Nanobody design against a polyhydroxyalkanoic acid system protein

Target sequence, from Betaproteobacteria and possibly a single domain of the protein: MSEIRVCREHGVTLKRARKGAERIAEELGEEFGLDHEWDGNTLRFQRMGVTGHIEVGKKEVEIYVKLGFLLIALRPRIEHEINKFFDENFGPAG

Starting nanobody, numbered sequentially along the chain: QVQLVESGGGLVQAGGSLRLSCAASGSTLSNYDTGWYRQAPGKQRELVAAILFHGTIFYADSVKGRFTLSRDNAKNTVYLQMNSLKPEDTAVYYCNVDAGENYWGQGTQVTVSS

The two are predicted to dock like this:
């Protein structure tokens, strides 16, 4: 599987959810070498070997990541880190 | 075209050490993710260690604490220091660069005798 998708209900305001998404993008960026840019309520990121976005809705936050060849080998580690960052910023999956 | 040449493999007794090198030409390694893979006969090729372009390093659980990956940007070379080698580490080791397309070296044999 070259794709990762995680969705969580957030229970906060849209403004606070956007701040959480930005912190997640910053943490992923430090770990995996990503820059990010907002497009409305969608936070987009890409670099060679990774494309994806975090979509911030009124009730949910969803991340989608598509991995290139080398990073597919690290998929379990990357998915674990994504879930960890979501837990830290939005609480454990409920 | 990216060209990768692995070296440093050989026969070593269990508990011994080897240092593998992957010299690159045709691209600058620090712009791309680089990985070491290995494949034993009859087994799937597996990632051993990776260094991302910006410097983050990952290791397979089976080699953590025993193998160390490093990159020398001046020599455009990635190294894999393999310590405390076990017979289970016997494999052909391949260097890979992910530059949009995947580039592979021809591999270097590591054989660990008990």
């Amino acid at each position: 599987m070259s794709e990762i998708r995680v969705c969580r209900e957030h229970g906060v305001t849209l403004k606070r959810a956007r701040k959480g998404a930005e912190r997640i993008a910053e943490e992923l960026g430090e770990e995996f070498g990503l820059d990010h840019e907002w497009d409305g309520n969608t936070l987009r990121f890409q670099r060679m070997g990774v494309t994806g976005h975090i979509e911030v809705g009124k009730k949910e936050v969803e991340i989608y990541v598509k991995l290139g060849f080398l990073l597919i080998a690290l998929r379990p580690r990357i998915e674990h880190e994504i879930n960890k960052f979501f837990d830290e910023n939005f609480g454990p999956a409920g | 075209q990216v060209q990768l040449v692995e070296s440093g493999g050989g026969l070593v007794q269990a508990g011994g050490s080897l240092r593998l090198s992957c010299a690159a030409s045709g691209s600058t390694l620090s712009n791309y993710d680089t990985g070491w893979y290995r494949q034993a006969p009859g087994k799937q090729r597996e990632l051993v260690a990776a260094i991302l372009f910006h410097g983050t390093i990952f290791y397979a659980d089976s080699v953590k604490g025993r193998f160390t990956l490093s990159r020398d940007n001046a020599k455009n070379t990635v190294y894999l220091q393999m310590n405390s080698l076990k017979p289970e580490d016997t494999a052909v080791y391949y260097c890979n660069v992910d530059a949009g397309e995947n580039y592979w070296g021809q591999g270097t044999q590591v054989t660990v005798s008990s």

The site on the target took in the helical residues E30, E31 and F32, the loop residue G33, and strand residue R47 with the following M48 and G49. It continued through G68 to the helical, hydrophobic F69, L70, L71, A73 and L74, and on to R77 and E81. The starting nanobody met it with all three CDRs and with framework residues L47 and W104.

All structures and outcomes below were computed, not measured. Each candidate was built on the best design up to that point, called the reference, and compared with it.

Candidate 1. A99Y replaced a CDR3 alanine that only grazed target M48. Applied to the reference, it was predicted to disfavor binding. The tyrosine came no closer to real contact with M48, so the ring added bulk for no evident return, although the contacts did not explain the loss.

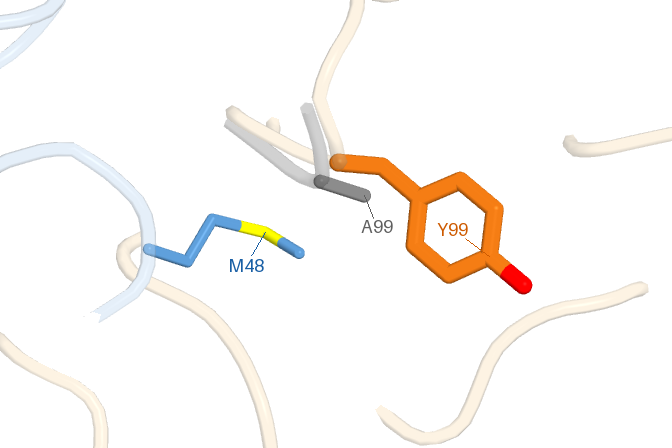
A99Y near target M48, with the old side chain in gray, the new one in orange and target residues in blue. Only one of the repeated predictions is pictured each time, with dashes for its possible hydrogen bonds; the text goes by what most predictions agree on, which may be fewer bonds.

Candidate 2. G35M put a long side chain on a CDR1 glycine that lay just within reach of target L70. In silico, it lowered affinity sharply, and the complex could not be modelled with confidence. A likely reason was that the absence of a side chain left room for L70, which methionine would crowd.

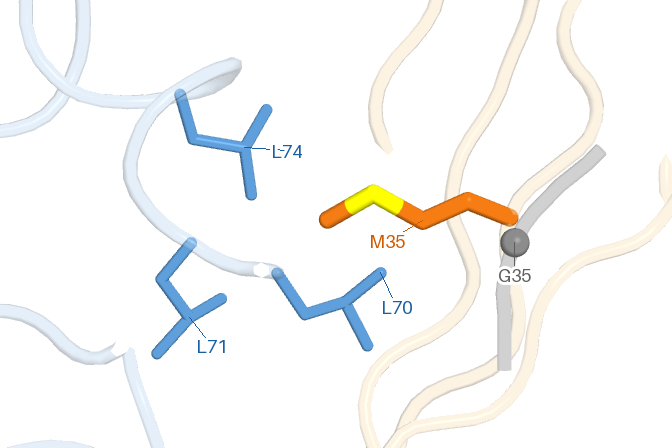
G35M with target L70, L71 and L74.

Candidate 3. F53Q replaced a CDR2 phenylalanine that rested against target G33 and R47. Carrying it, the nanobody was predicted to be a stronger binder, and this became the reference. Glutamine kept the contact with R47 and hydrogen-bonded to the G33 backbone, suggesting that an amide suited this polar spot better than a ring. The interface also shifted elsewhere. The backbone of binder Y59 gained a hydrogen bond to target R77, and binder N96 reached target F69. Binder H54 and D98 lost their bonds to the target backbone at G33 and L70, respectively.

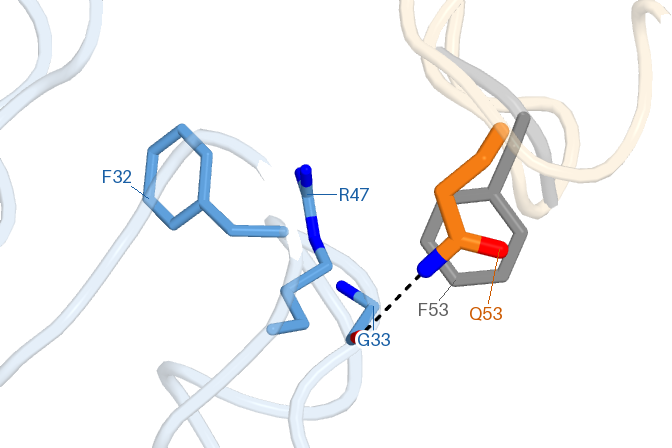
F53Q with target F32, G33 and R47.

Candidate 4. A50D introduced an acid in CDR2, where alanine lightly brushed target L70. This variant fell far short of the reference in predicted binding and gave no reliable model of the complex. A carboxylate here would probably have been buried against hydrophobic surface, stripped of water and without a compensating charge.

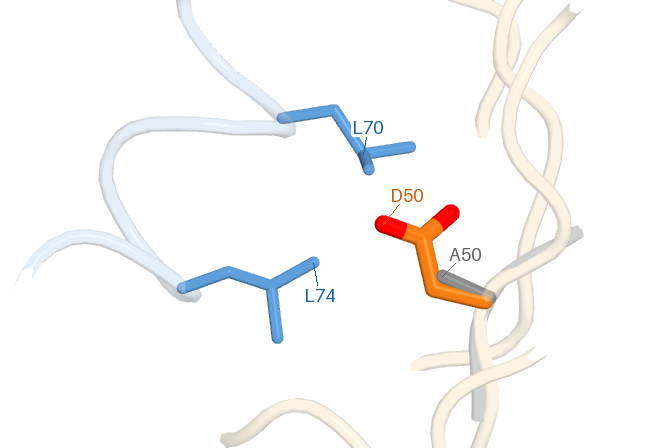
A50D laid onto the earlier design's pose, with target L70 and L74.

Candidate 5. G100Q replaced a CDR3 glycine that made marginal contact with target M48. Our model estimated that binding was essentially unchanged, and the reference stayed. Glutamine did settle against M48, and binder H54 and D98 recovered the hydrogen bonds lost in candidate 3. Why these additions brought no net benefit was unclear.

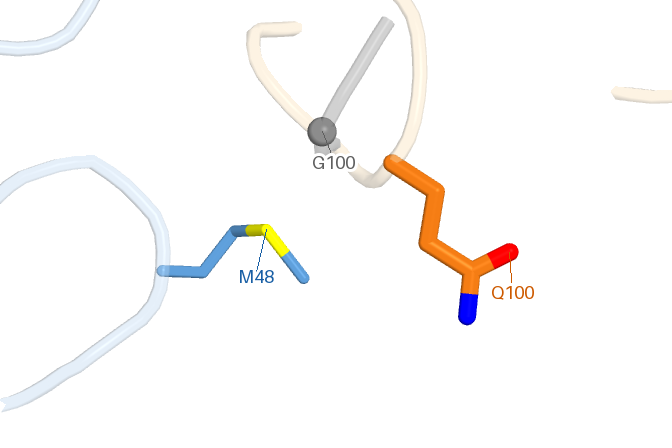
G100Q beside target M48.

Candidate 6. N96Y replaced a CDR3 asparagine that lay against target F69. Applied to the reference, it disfavored binding in the prediction. Tyrosine touched both F69 and L70, and binder A50 moved against L70, but binder D98 lost a hydrogen bond to the F69 backbone. The rigid ring may have been too bulky to reach these residues without disturbing the fit around them.

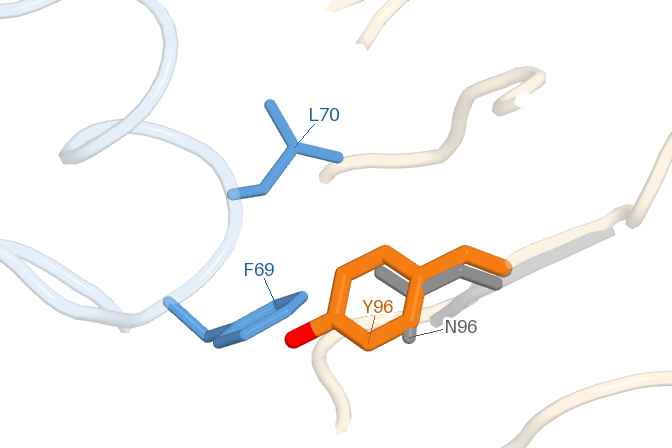
N96Y with target F69 and L70.

Candidate 7. N96G removed the same asparagine side chain from beside target F69. In silico, affinity stayed about the same, and the replacement was not kept. Glycine only skimmed target L70, while binder D98 traded its hydrogen bond to F69 for packing against that residue. The asparagine had apparently contributed little, and losing the D98 bond was not necessarily costly in itself.

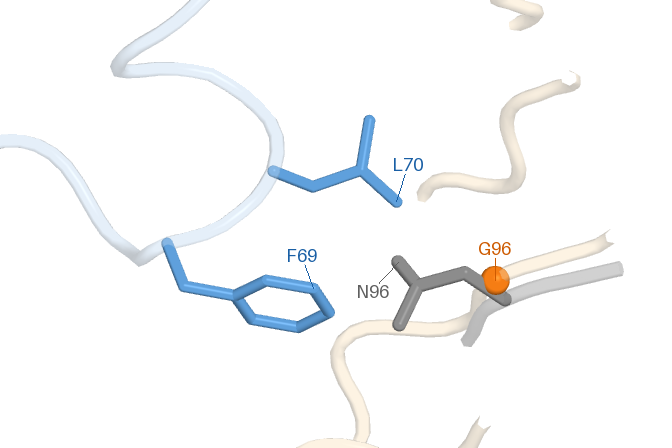
N96G with target F69 and L70.

Candidate 8. Y32G removed a CDR1 tyrosine that packed against target M48. Carrying it, the nanobody was modelled as a weaker binder. Glycine hardly reached M48, and other contacts loosened: binder Q53 left target R47, and binder N96 and D98 lost their contact and hydrogen bond, respectively, with target F69. Binder L52 and T56 picked up packing on target L71 and E31. The ring probably both covered M48 and helped hold the nanobody in position.

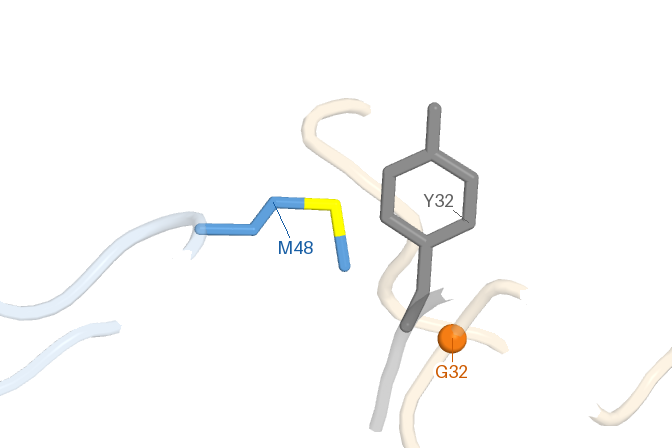
Y32G beside target M48.

Candidate 9. N96M placed a flexible, hydrophobic side chain where asparagine touched target F69. This variant outperformed the reference in predicted binding and took its place, now carrying F53Q/N96M. Methionine packed against both F69 and L70 while the D98 hydrogen bond survived, and an unfavorable approach of binder K64 to target R77 disappeared. Tyrosine had reached the same two residues, so the advantage probably lay in a slimmer chain that could mold itself to them.

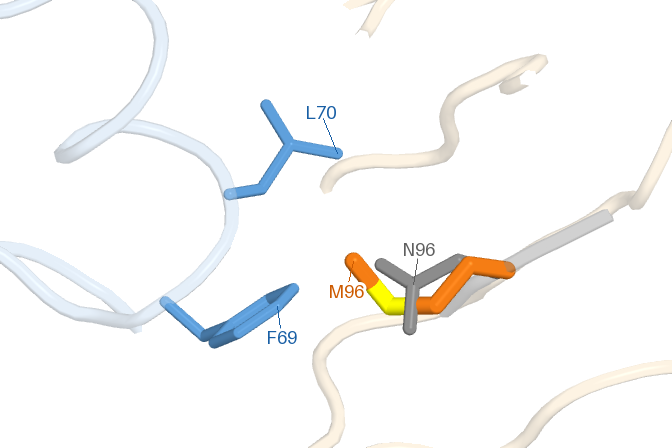
N96M with target F69 and L70.

Candidate 10. T56R replaced a CDR2 threonine that hydrogen-bonded to the backbone of target E31. Our model estimated that it boosted binding, and F53Q/T56R/N96M became the reference. Arginine lay along E31 and formed salt bridges with both E31 and target E81. A long, positive side chain spanning the two acids evidently outweighed the loss of the threonine bond and of the contact between binder F58 and target F32.

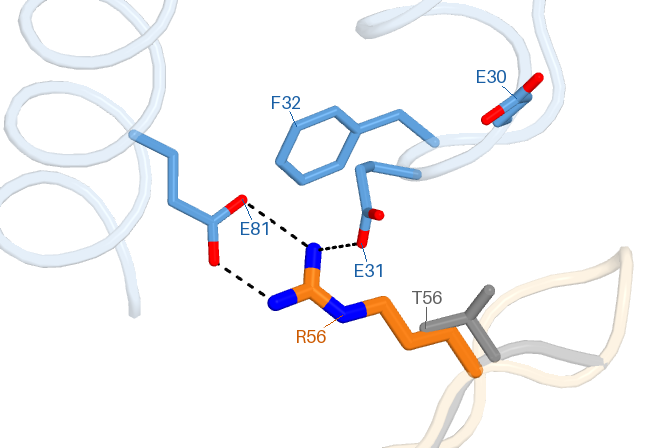
T56R with target E30, E31, F32 and E81.

Candidate 11. G35L put a branched side chain on the CDR1 glycine next to target L70. Applied to the reference, it was predicted to disfavor binding severely, and no trustworthy bound arrangement emerged. Leucine and methionine are both chemically well matched to L70, so their shared result pointed to a lack of space.

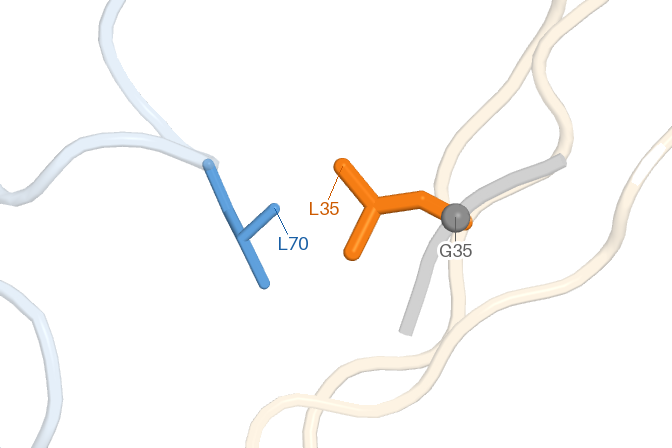
G35L beside target L70.

Candidate 12. Q53Y replaced the glutamine that bonded to the target G33 backbone and leaned on R47. In silico, it lowered affinity. Tyrosine kept both interactions and added packing on G33. Binder H54 regained its bond to G33, while D98 lost its bond to target F69. These contacts did not clearly account for the decline, but with both phenylalanine and tyrosine behind glutamine, an aromatic ring seemed a poorer fit here even when it could hydrogen-bond.

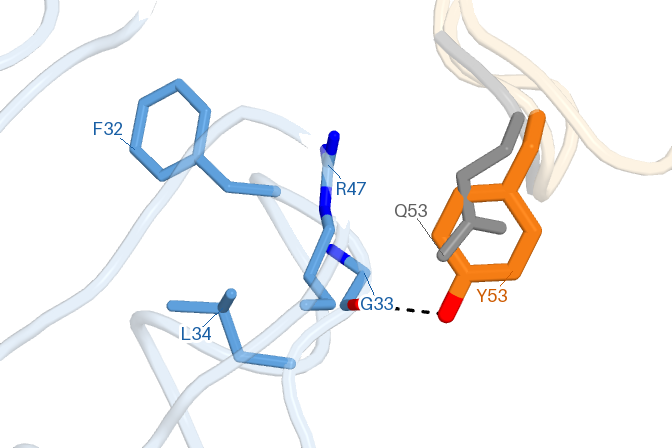
Q53Y with target F32, G33, L34 and R47.

Candidate 13. R56E reversed the charge of the arginine that bridged target E31 and E81. Carrying it, the nanobody was expected to bind more weakly than the reference. Both salt bridges vanished, and the new carboxylate sat close to that of E31. Binder F58 returned to target F32, but binder A50 drew away from target L70 and D98 lost its bond to F69. Together with candidate 10, this suggested that charge complementarity governed the position.

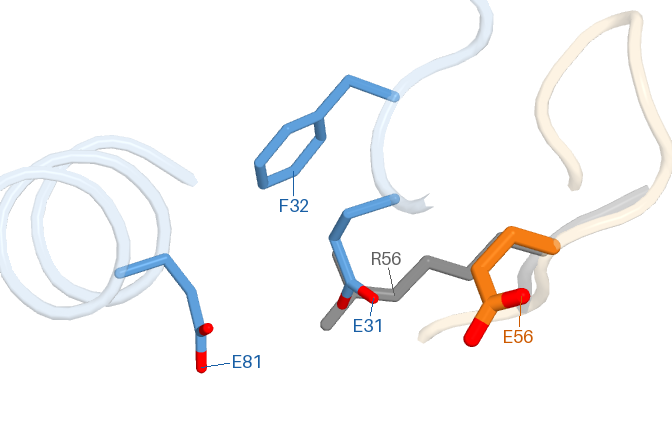
R56E with target E31, F32 and E81.

Candidate 14. L52F enlarged a CDR2 leucine that packed against target F32. This variant underperformed the reference by a wide margin in predicted binding. Phenylalanine touched target L71 and L74 as well as F32, but binder R56 lost its salt bridge to target E81. The ring may have wedged into a space better sized for leucine and displaced the loop, so that more hydrophobic contact came with a worse overall fit.

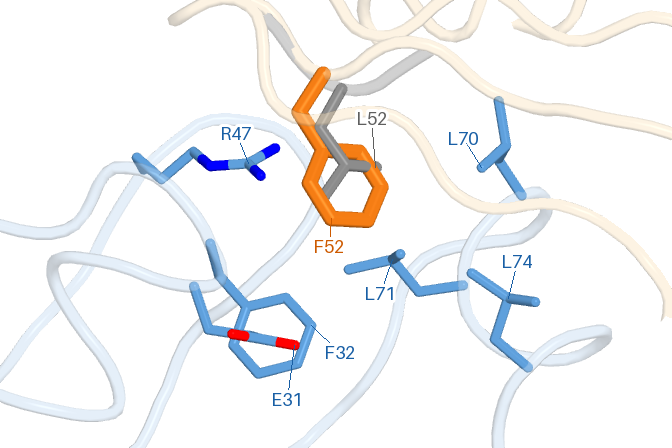
L52F with target E31, F32, R47, L70, L71 and L74.

Candidate 15. G100R put a long, charged side chain on the CDR3 glycine at the fringe of target M48. Our model estimated no appreciable change in binding, and the reference stayed. Arginine barely reached M48, although binder D98 gained packing and a backbone hydrogen bond at target L70. With glycine, glutamine and arginine all faring alike, the position probably lay at a tolerant, solvent-exposed edge.

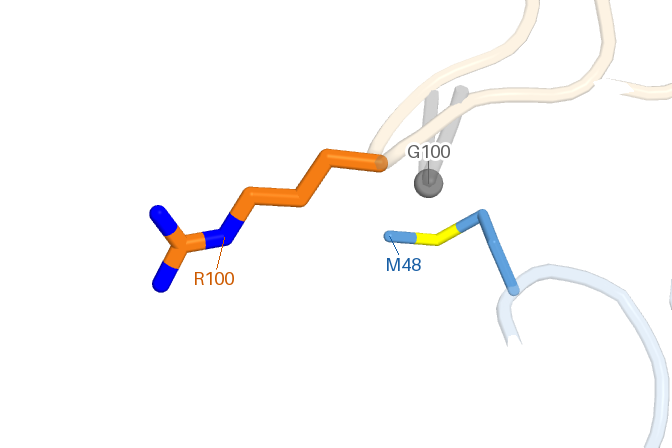
G100R beside target M48.

Candidate 16. Y32F removed the hydroxyl from the CDR1 tyrosine resting on target M48. Applied to the reference, it was predicted to be neutral for binding and was not carried forward. Phenylalanine kept the M48 contact, and nothing else at the interface changed. Set against the glycine result, this suggested that the ring mattered and the hydroxyl was dispensable.

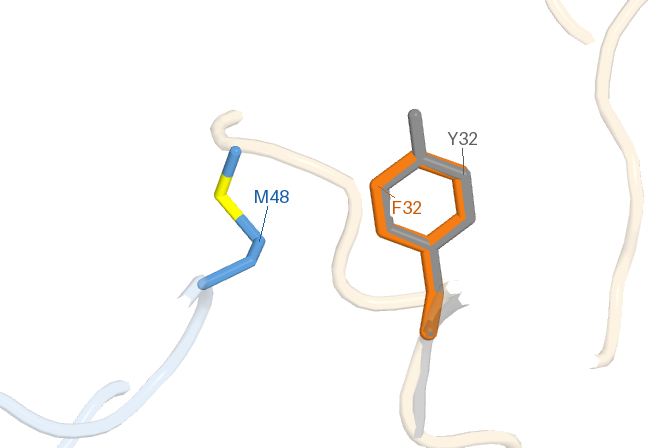
Y32F beside target M48.

The best design overall was F53Q/T56R/N96M. Its interface was modelled with confidence, and it was predicted to bind far better than the starting nanobody.

Final sequence: QVQLVESGGGLVQAGGSLRLSCAASGSTLSNYDTGWYRQAPGKQRELVAAILQHGRIFYADSVKGRFTLSRDNAKNTVYLQMNSLKPEDTAVYYCMVDAGENYWGQGTQVTVSS

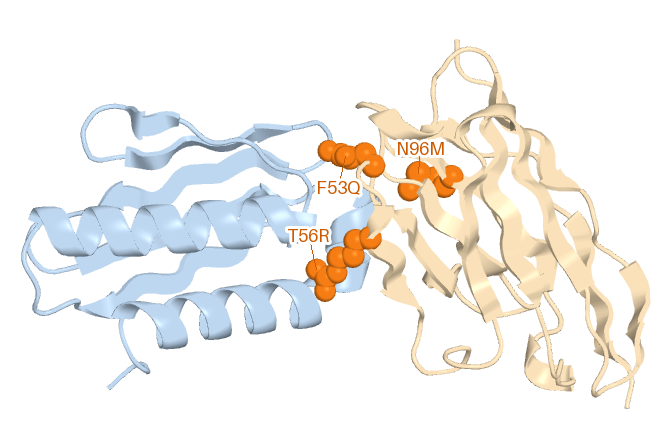
The final complex, with the target in pale blue, the binder in pale orange and the side chains that differ from the start as orange spheres.

The predictions favored a closely fitted cover for the target's hydrophobic surface, with matching polar groups around it. Target F69 and L70 were best served by a flexible methionine at binder position 96, supported by binder Y37, N102 and W104 on F69 and by A50 on L70. Leucine at binder position 52 suited target F32, and an aromatic ring at binder position 32 suited target M48. Binder L47 and F58 covered target L74, though neither was varied.

Around this core, the predictions favored arginine at binder position 56 to pair with target E31 and E81, and glutamine at 53 to bond to the target G33 backbone. The final model also held untested salt bridges from binder D33 to target R47 and from binder D61 to target R77, along with hydrogen bonds from binder H54 to the target E30 and E31 backbone. Binder position 100 tolerated polar side chains without benefit.

On the binder, the largest predicted penalties came from bulky side chains in place of G35, an acid at 50 and phenylalanine at 52. The predictions also argued against an acid at 56, glycine at 32, aromatic rings at 53, and tyrosine at 96 or 99.